# Side-chain requirements at the interface between a nanobody and a Cro/Cl family regulator

The target is a Cro/Cl family transcriptional regulator from Burkholderiales.

Target sequence: MTNKTANQFIDAFGGTTAVARLLNIKAPSVHGWRGESRTVYDIPEDKLIRLAPMAEARGIATRKELRPDDWHLIWPELAPQEAPIPVETTPPCAHHIER

Starting nanobody, numbered sequentially along the chain: EVQLVESGGGLVQPGGSLRLSCAASGFTFSSYFMSWVRQAPGKGLEWIGRIFITGGTDYNPSLKSLVTISRDNSKNTLYLQMNSLRAEDTATYYCARGVYRGDDFSGYFYRYYDYWGQGTTVTVSS

The predicted pose of the binder on its target:
């Protein structure tokens, strides 16, 4: 399993000051996200969501990997074209078992 | 000097599997996105997929079920795993280093591949 470190992610954008400029926030806030044991998921959710499209455009990380549990709610345009859902037109099998 | 050297090609029977390697040198490998591209004899280039700096992947939809791209930054090596190979997968396979150029204030972006390997040839035949 590969953990995506906060340091690698921030450095790929050009470092603490570069990320602070992209987000229009103070550099010490971005520095606070860094650490040897920190991952991208230790970055505040709203900031990670704002960075994610830029990260994908720059070849840093995909939006799906940055928000694995809810990317499809945030960026519904990334969902694959829906295949026809198999239609279960029969009612649920009602085994009327008087048992 | 930037170098990319592919290896692992050869003759393989239909249905077989193969792992290609791309050894990188002369640059900070972990700071670049990378791609695999192939060229069948007499055909144009076909993009296989790319791997992002943090390890996420994006694939040509027609090849997604057959290929897996991975990287090992400690070994400066990019990999392409191919499974269920068919005769139409006969090609020269290249790795390429990705570059992003953009201006945060102007909004202009573009991506391209500035260095390519010499390629390794895969032949799928009985």
């Amino acid at each position: 399993m590969t953990n995506k470190t906060a340091n690698q992610f921030i450095d790929a954008f050009g470092g603490t000051t570069a990320v602070a400029r992209l987000l229009n926030i103070k550099a010490p806030s971005v520095h606070g996200w860094r650490g040897e044991s920190r991952t991208v998921y230790d970055i505040p959710e709203d900031k990670l969501i704002r960075l994610a499209p830029m990260a994908e455009a720059r070849g840093i990380a995909t939006r799906k990997e940055l928000r694995p549990d809810d990317w499809h709610l945030i960026w519904p345009e990334l969902a694959p074209q829906e295949a026809p859902i198999p239609v279960e037109t029969t009612p649920p099998c009602a085994h009327h078992i008087e048992r | 000097e930037v170098q990319l050297v592919e290896s692992g090609g050869g003759l393989v029977q239909p249905g077989g599997s193969l792992r290609l390697s791309c050894a990188a040198s002369g640059f900070t490998f972990s700071s670049y996105f990378m791609s695999w591209v192939r060229q069948a004899p007499g055909k144009g280039l076909e993009w296989i997929g790319r791997i992002f700096i943090t390890g996420g992947t994006d694939y040509n939809p027609s090849l997604k079920s057959l290929v897996t791209i991975s990287r090992d930054n400690s070994k400066n090596t990019l990999y392409l795993q191919m499974n269920s190979l068919r005769a139409e997968d006969t090609a020269t396979y290249y790795c390429a280093r990705g570059v992003y150029r953009g201006d945060d204030f102007s909004g202009y972006f573009y991506r391209y591949y500035d260095y390519w390997g010499q390629g390794t040839t895969v032949t799928v035949s009985s």

All structures and outcomes described here are computational predictions, and none has been checked by experiment.

## CDR2 and the start of CDR3

The first variant, T54L+G55Y+Y100Q, ranks better than the starting design. In CDR2, Leu54 gives up the hydrogen bond from threonine to target Glu65, keeps the main-chain pairing with target Ile60, and reaches target Gln8 and Phe9. Tyr55 places a ring against target Lys4, Ala61 and Glu65, where glycine offers almost nothing, and its backbone pairs with target Ile60 and Thr62. In CDR3, Gln100 retains contact with target Arg58 but not Ala57. The binder shifts, losing hydrogen bonds from its Ile53 and Gly56 to target Gln8 and Glu65, respectively. Added nonpolar burial plausibly outweighs these losses, although no single mutation can be credited. This variant becomes the running best.

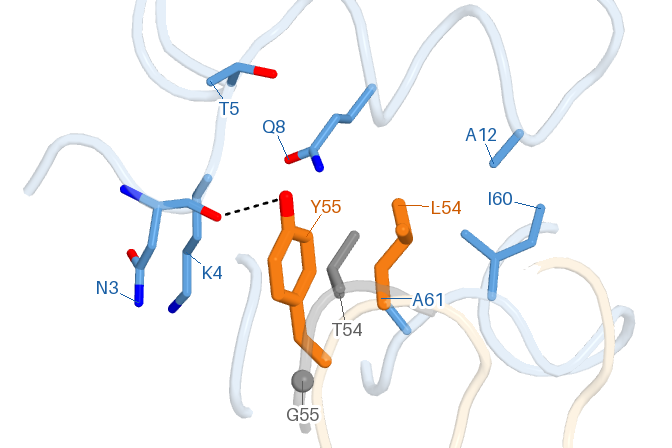
T54L and G55Y near target Lys4, Gln8, Ile60 and Ala61, with old side chains in gray, new ones in orange and target residues in blue. Throughout, dashed lines are the polar contacts of just the one model drawn; the description keeps to bonds found in a majority of the models.

The reversion Q100Y increases predicted affinity. Tyrosine lies against both Ala57 and Arg58 of the target, whereas glutamine meets only Arg58. In the adjusted pose, binder Phe33 leaves target Arg58, binder Asp104 forms a salt bridge with that arginine, and binder Arg111 hydrogen-bonds to the backbone of target Ala57. A broad ring probably covers the alanine methyl group and the arginine's aliphatic stem better than a flexible amide does. The running best now carries just T54L+G55Y.

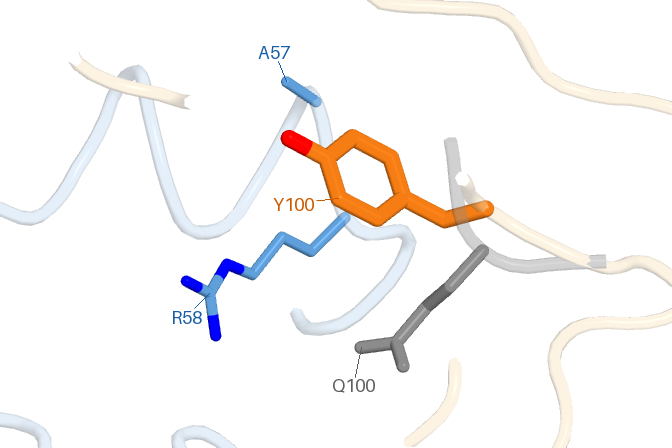
Q100Y beside target Ala57 and Arg58, with the previous binder superposed on the new pose.

F52R+Y113K+D114S ranks far worse than the running best. Before mutation, Phe52 of CDR2 rests on target Glu56 and the stretch from Gly59 to Thr62, while in CDR3 Tyr113 only grazes target Ala94 and Asp114 has no stable partner. The variant cannot be placed reliably on the target, so its contacts are unknown. Putting a charge in place of a well-packed ring is a likely cause, but the other mutations may contribute.

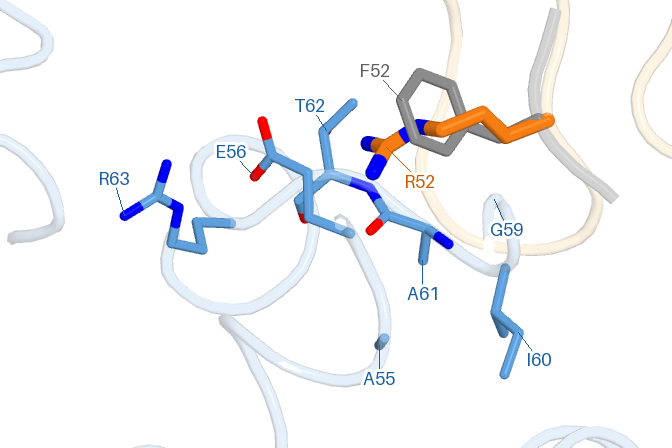
F52R, with the variant superposed on the earlier pose, near target Glu56 and Gly59 to Arg63.

## Along the CDR3 loop

Y112H leaves predicted affinity essentially unchanged. Binder Tyr112 leans on His95, near the target's C-terminus, and the smaller histidine finds no lasting contact. As the pose moves, binder Asp104 loses its salt bridge, and binder Phe109 and Arg111 part from target Ala57. These interactions therefore seem to contribute little net affinity. The mutation is not carried forward.

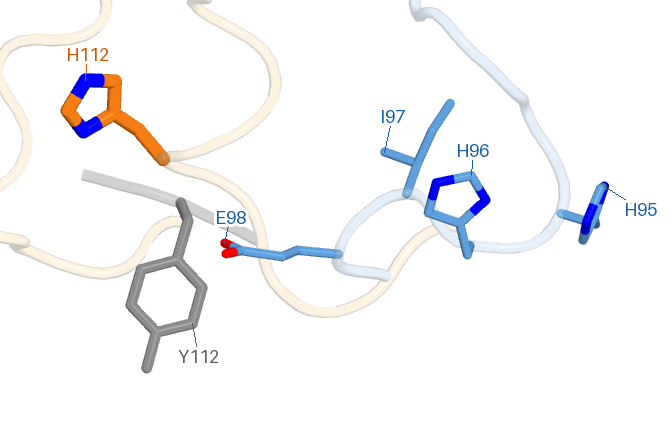
Y112H beside the target segment from His95 to Glu98.

With R111S, the design ranks about level with the running best, which is retained. The binder's arginine donates a hydrogen bond to the backbone of target Ala57, a residue that the short serine only brushes in the shifted pose. Such a bond may do little more than repay the cost of ordering and desolvating a long, charged side chain.

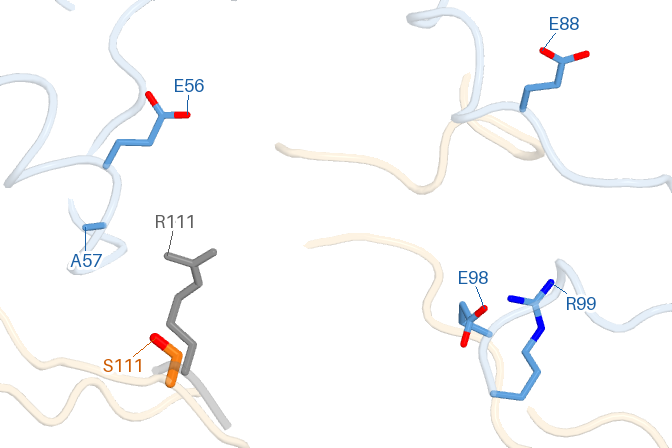
R111S with target Glu56, Ala57, Glu88, Glu98 and Arg99.

F109N makes no appreciable difference to the ranking and is not adopted. The binder's phenylalanine touches target Ala57, whereas asparagine has no consistent partner, and the repositioned binder again lacks the polar links made by its Asp104 and Arg111. Tolerance of so different a side chain suggests that position 109 is peripheral.

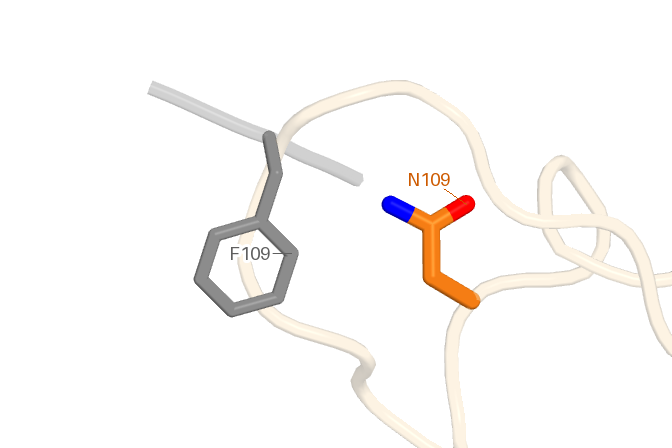
F109N, with the previous binder overlaid on the new pose and no target residue near enough to draw.

Predicted affinity decreases with F105I+R111K+Y113V. Binder Ile105 gains a contact with target Ala57 that phenylalanine lacks, but Lys111 does not reproduce the arginine's hydrogen bond, and Val113 loses the tyrosine's faint contact with target Ala94. The shift also separates binder Leu54, Asp104 and Phe109 from target Ala12, Arg58 and Ala57, respectively. Because similar CDR3 losses are tolerated above, the disturbance at Leu54 may matter more, though the responsible mutation cannot be identified.

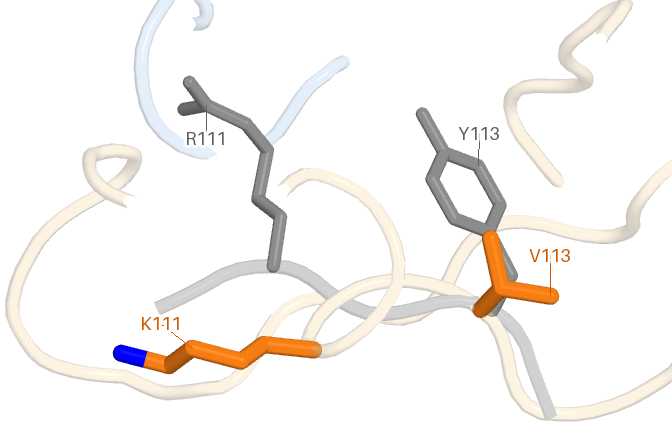
R111K and Y113V, with the previous binder aligned to the new pose and no target residue within drawing range.

T57I+Y100F+Y115L ranks about the same as the running best and does not replace it. Binder residue 57, in CDR2, remains at the margin of target Thr62, and residue 115 has no persistent contact in either form. Phe100 covers target Ala57 and Arg58 just as tyrosine does, while binder Asp58 comes near the like-charged target Glu56. Unless the mutations offset one another, the ring at position 100 appears to matter more than its hydroxyl.

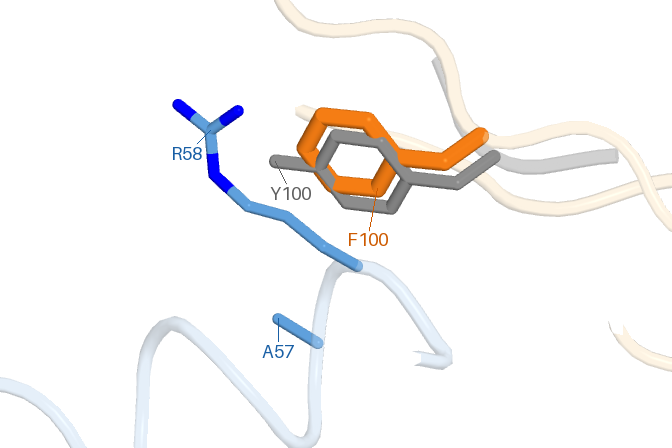
Y100F next to target Ala57 and Arg58.

## The surface around target Ile60 and the CDR3 flank

L54Y+F109Y+Y110K produces a large decrease in predicted affinity. Binder Tyr54 keeps the leucine's contacts with target Gln8, Phe9 and Ile60, adds Lys4, Val40 and Ala61, and hydrogen-bonds to the Lys4 backbone, but it no longer meets Ala12. Binder Tyr55 loses target Ala61, and binder Arg111 loses its hydrogen bond. In CDR3, Tyr109 stays on target Ala57, whereas Lys110 trades the tyrosine's packing against target Ile97 for a glancing approach to Glu88. The bulkier residue 54 may displace its neighbor, although the loss at position 110 could also be responsible.

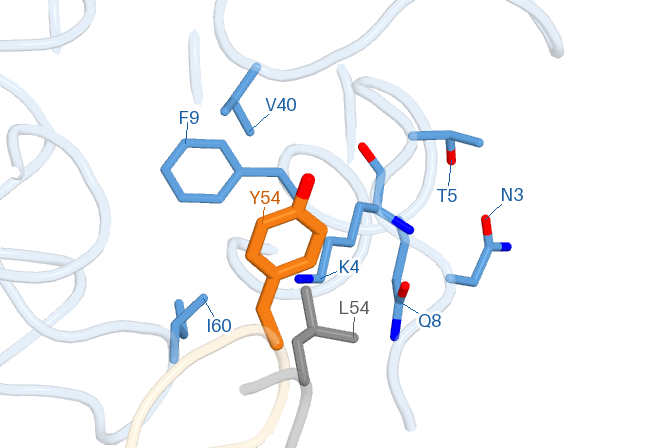
L54Y among target Lys4, Gln8, Phe9, Val40 and Ile60.

The single mutation F52L ranks far worse. Leucine still contacts target Gly59 to Thr62 but does not reach Glu56. The binder resettles, with its Leu54 moving from target Ala12 to Ala61, its Tyr55 leaving target Lys4 and Ala61, and its Asp58 approaching the negative charge of target Glu56. Hydrophobicity alone thus seems insufficient at position 52, where the flat ring probably helps to seat the rest of CDR2.

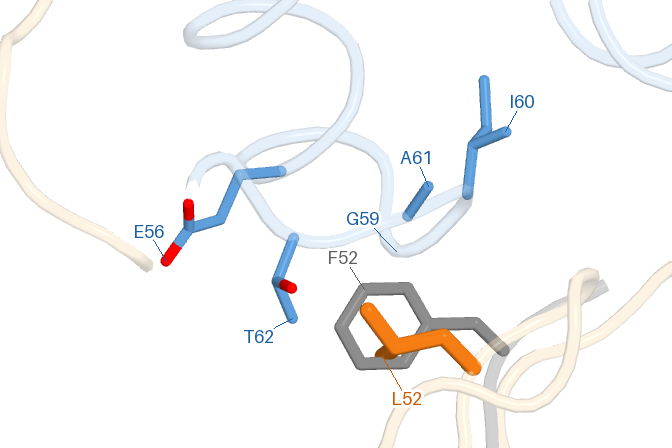
F52L against target Glu56 and Gly59 to Thr62.

F33S, in CDR1, decreases predicted affinity. The binder's phenylalanine lies over target Gly59, which serine scarcely reaches, and the hydrogen bond from binder Arg111 disappears as the pose changes. Glycine leaves the target's main chain exposed, and a ring is presumably much better than a small polar group at covering it.

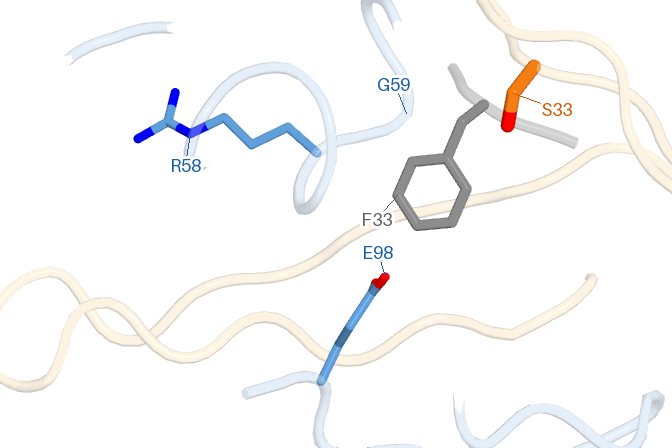
F33S with target Arg58, Gly59 and Glu98.

For F52H+F105N+Y113R, the ranking is far worse. Binder His52 keeps the contacts along target Gly59 to Thr62 but, like leucine, loses Glu56, which binder Asp58 again approaches. Residue 105 stays disengaged. Binder Arg113 gains a salt bridge to target Glu98 and a hydrogen bond to the backbone of target Arg99, yet these do not rescue the design. In light of F52L, the smaller, more polar ring at position 52 is the most probable cause.

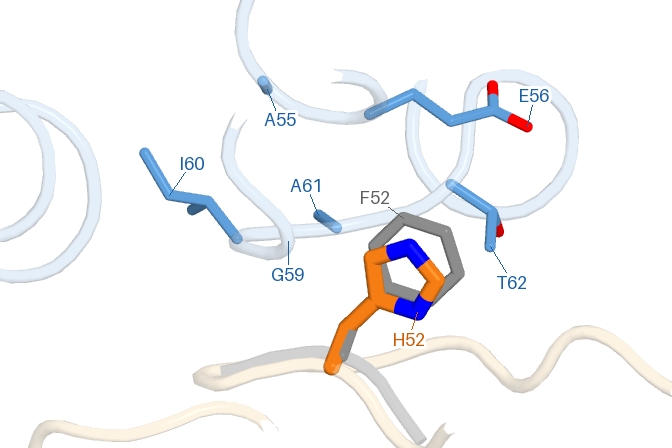
F52H near target Ala55, Glu56 and Gly59 to Thr62.

I53S+F105Q+R111Y ranks worse than the running best. Binder Ile53 both packs against target Gly59 and Ile60 and pairs with their backbone. Serine hydrogen-bonds to Gly59 only, giving up the packing and the link to Ile60. Neither Gln105 nor Tyr111 of the binder engages the target steadily. Since R111S is tolerated and Phe105 has no regular contact to lose, position 53 is the likeliest source of the decline, although it is not tested alone.

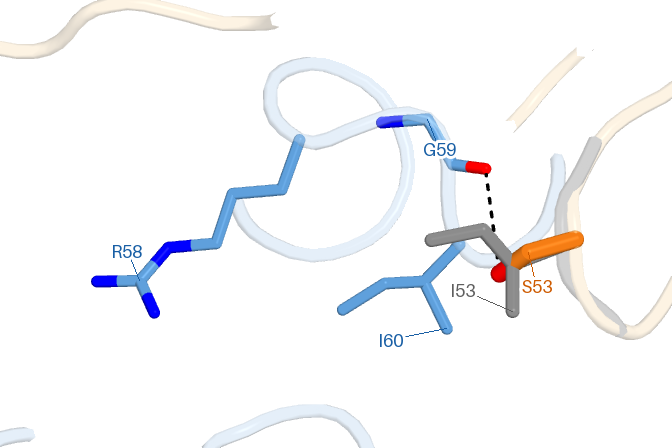
I53S beside target Arg58, Gly59 and Ile60.

L54I decreases predicted affinity sharply. Isoleucine preserves the contacts with target Gln8, Phe9 and Ile60, including the backbone pairing, but loses Ala12. In the altered pose, binder Tyr55 leaves target Ala61 and binder Phe33 gains target Arg58. Branching at the β-carbon may fit poorly where the two main chains run close together, but these modest contact changes do not fully explain so large an effect.

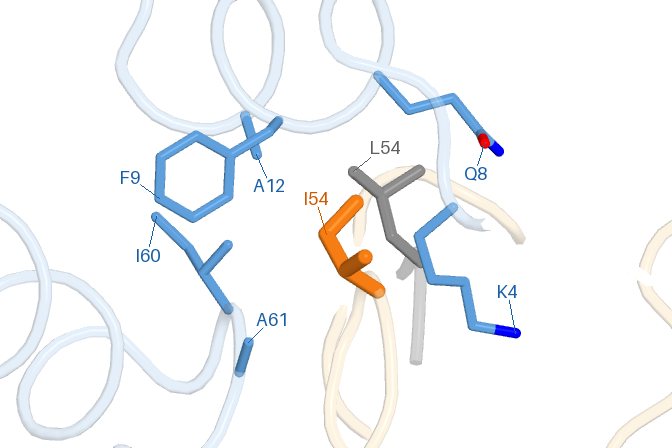
L54I among target Gln8, Phe9, Ala12, Ile60 and Ala61.

Y112D has little effect on the ranking, and the running best stands. Aspartate abandons the tyrosine's contact with target His95, and the links from binder Asp104, Phe109 and Arg111 to target Arg58 and Ala57 lapse, as they do with Y112H. The two results together suggest that this part of CDR3 is permissive, even of a negative charge.

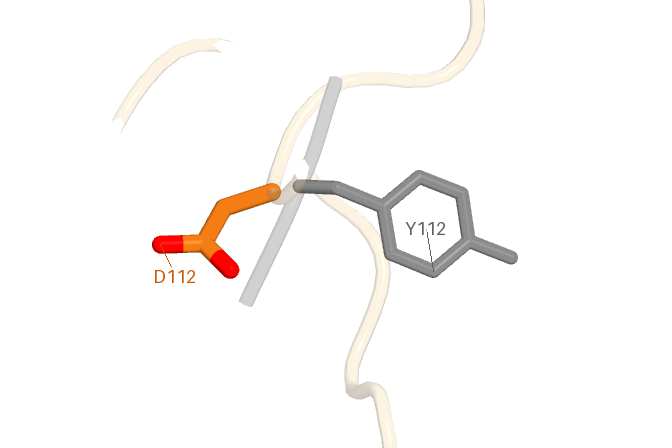
Y112D, with the previous binder placed on the new pose and no target residue close enough to appear.

With F52T+F105Y+Y113H, predicted affinity decreases. Binder Thr52 touches target Gly59 to Ala61 and hydrogen-bonds to the Ile60 backbone, but lacks the ring's contacts with Glu56 and Thr62. Binder Tyr105 remains unengaged, and His113 skims target Pro92 instead of Ala94. Binder Leu54 leaves target Ala12 and takes over Lys4 and Ala61 from its neighbor Tyr55, while binder Arg50 bonds to the backbone of target Glu56. The new hydrogen bonds might explain why the penalty is smaller than in the other position 52 variants, but the accompanying mutations leave this uncertain.

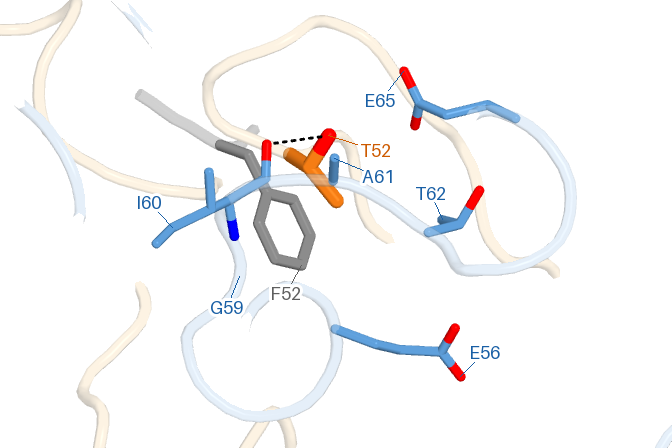
F52T with target Glu56, Gly59 to Thr62 and Glu65.

## The interface as a whole

The best design overall is T54L+G55Y, obtained when position 100 returns to tyrosine. It ranks far better than the starting nanobody, and its interface is predicted with moderate confidence.

Final sequence: EVQLVESGGGLVQPGGSLRLSCAASGFTFSSYFMSWVRQAPGKGLEWIGRIFILYGTDYNPSLKSLVTISRDNSKNTLYLQMNSLRAEDTATYYCARGVYRGDDFSGYFYRYYDYWGQGTTVTVSS

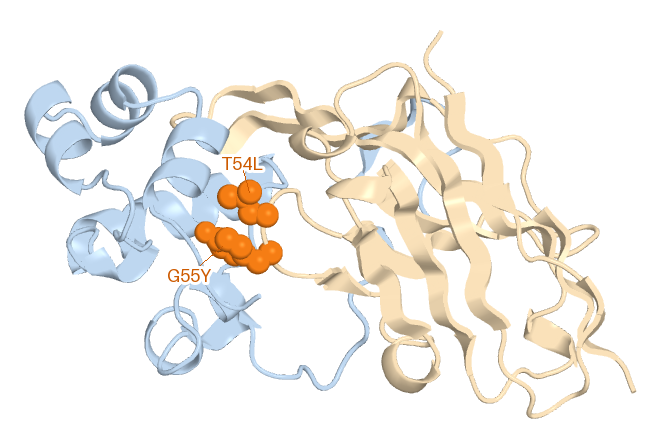
The final complex, with the target in pale blue, the binder in pale orange and the side chains that differ from the start as orange spheres.

The predictions favor a binder whose CDR2 pairs with the target backbone between Gly59 and Thr62 and surrounds that pairing with closely fitting, largely nonpolar side chains. The preferred set is phenylalanine at 52, probably isoleucine at 53, and leucine at 54 together with tyrosine at 55, the leucine reaching target Gln8, Phe9 and Ala12. Aromatic rings are also favored at binder position 33, over target Gly59, and at 100, over target Ala57 and Arg58, where either tyrosine or phenylalanine appears to serve.

The predictions argue against smaller or more polar replacements for binder Phe33, Phe52 and probably Ile53, and even against the conservative exchanges F52L and L54I. Binder positions 109, 111 and 112 tolerate the single mutations examined, and added polar contacts in CDR3 do not appear to compensate for a disturbed CDR2. For predicted affinity against this target, the fit of the side chains around its Ile60 seems to matter most.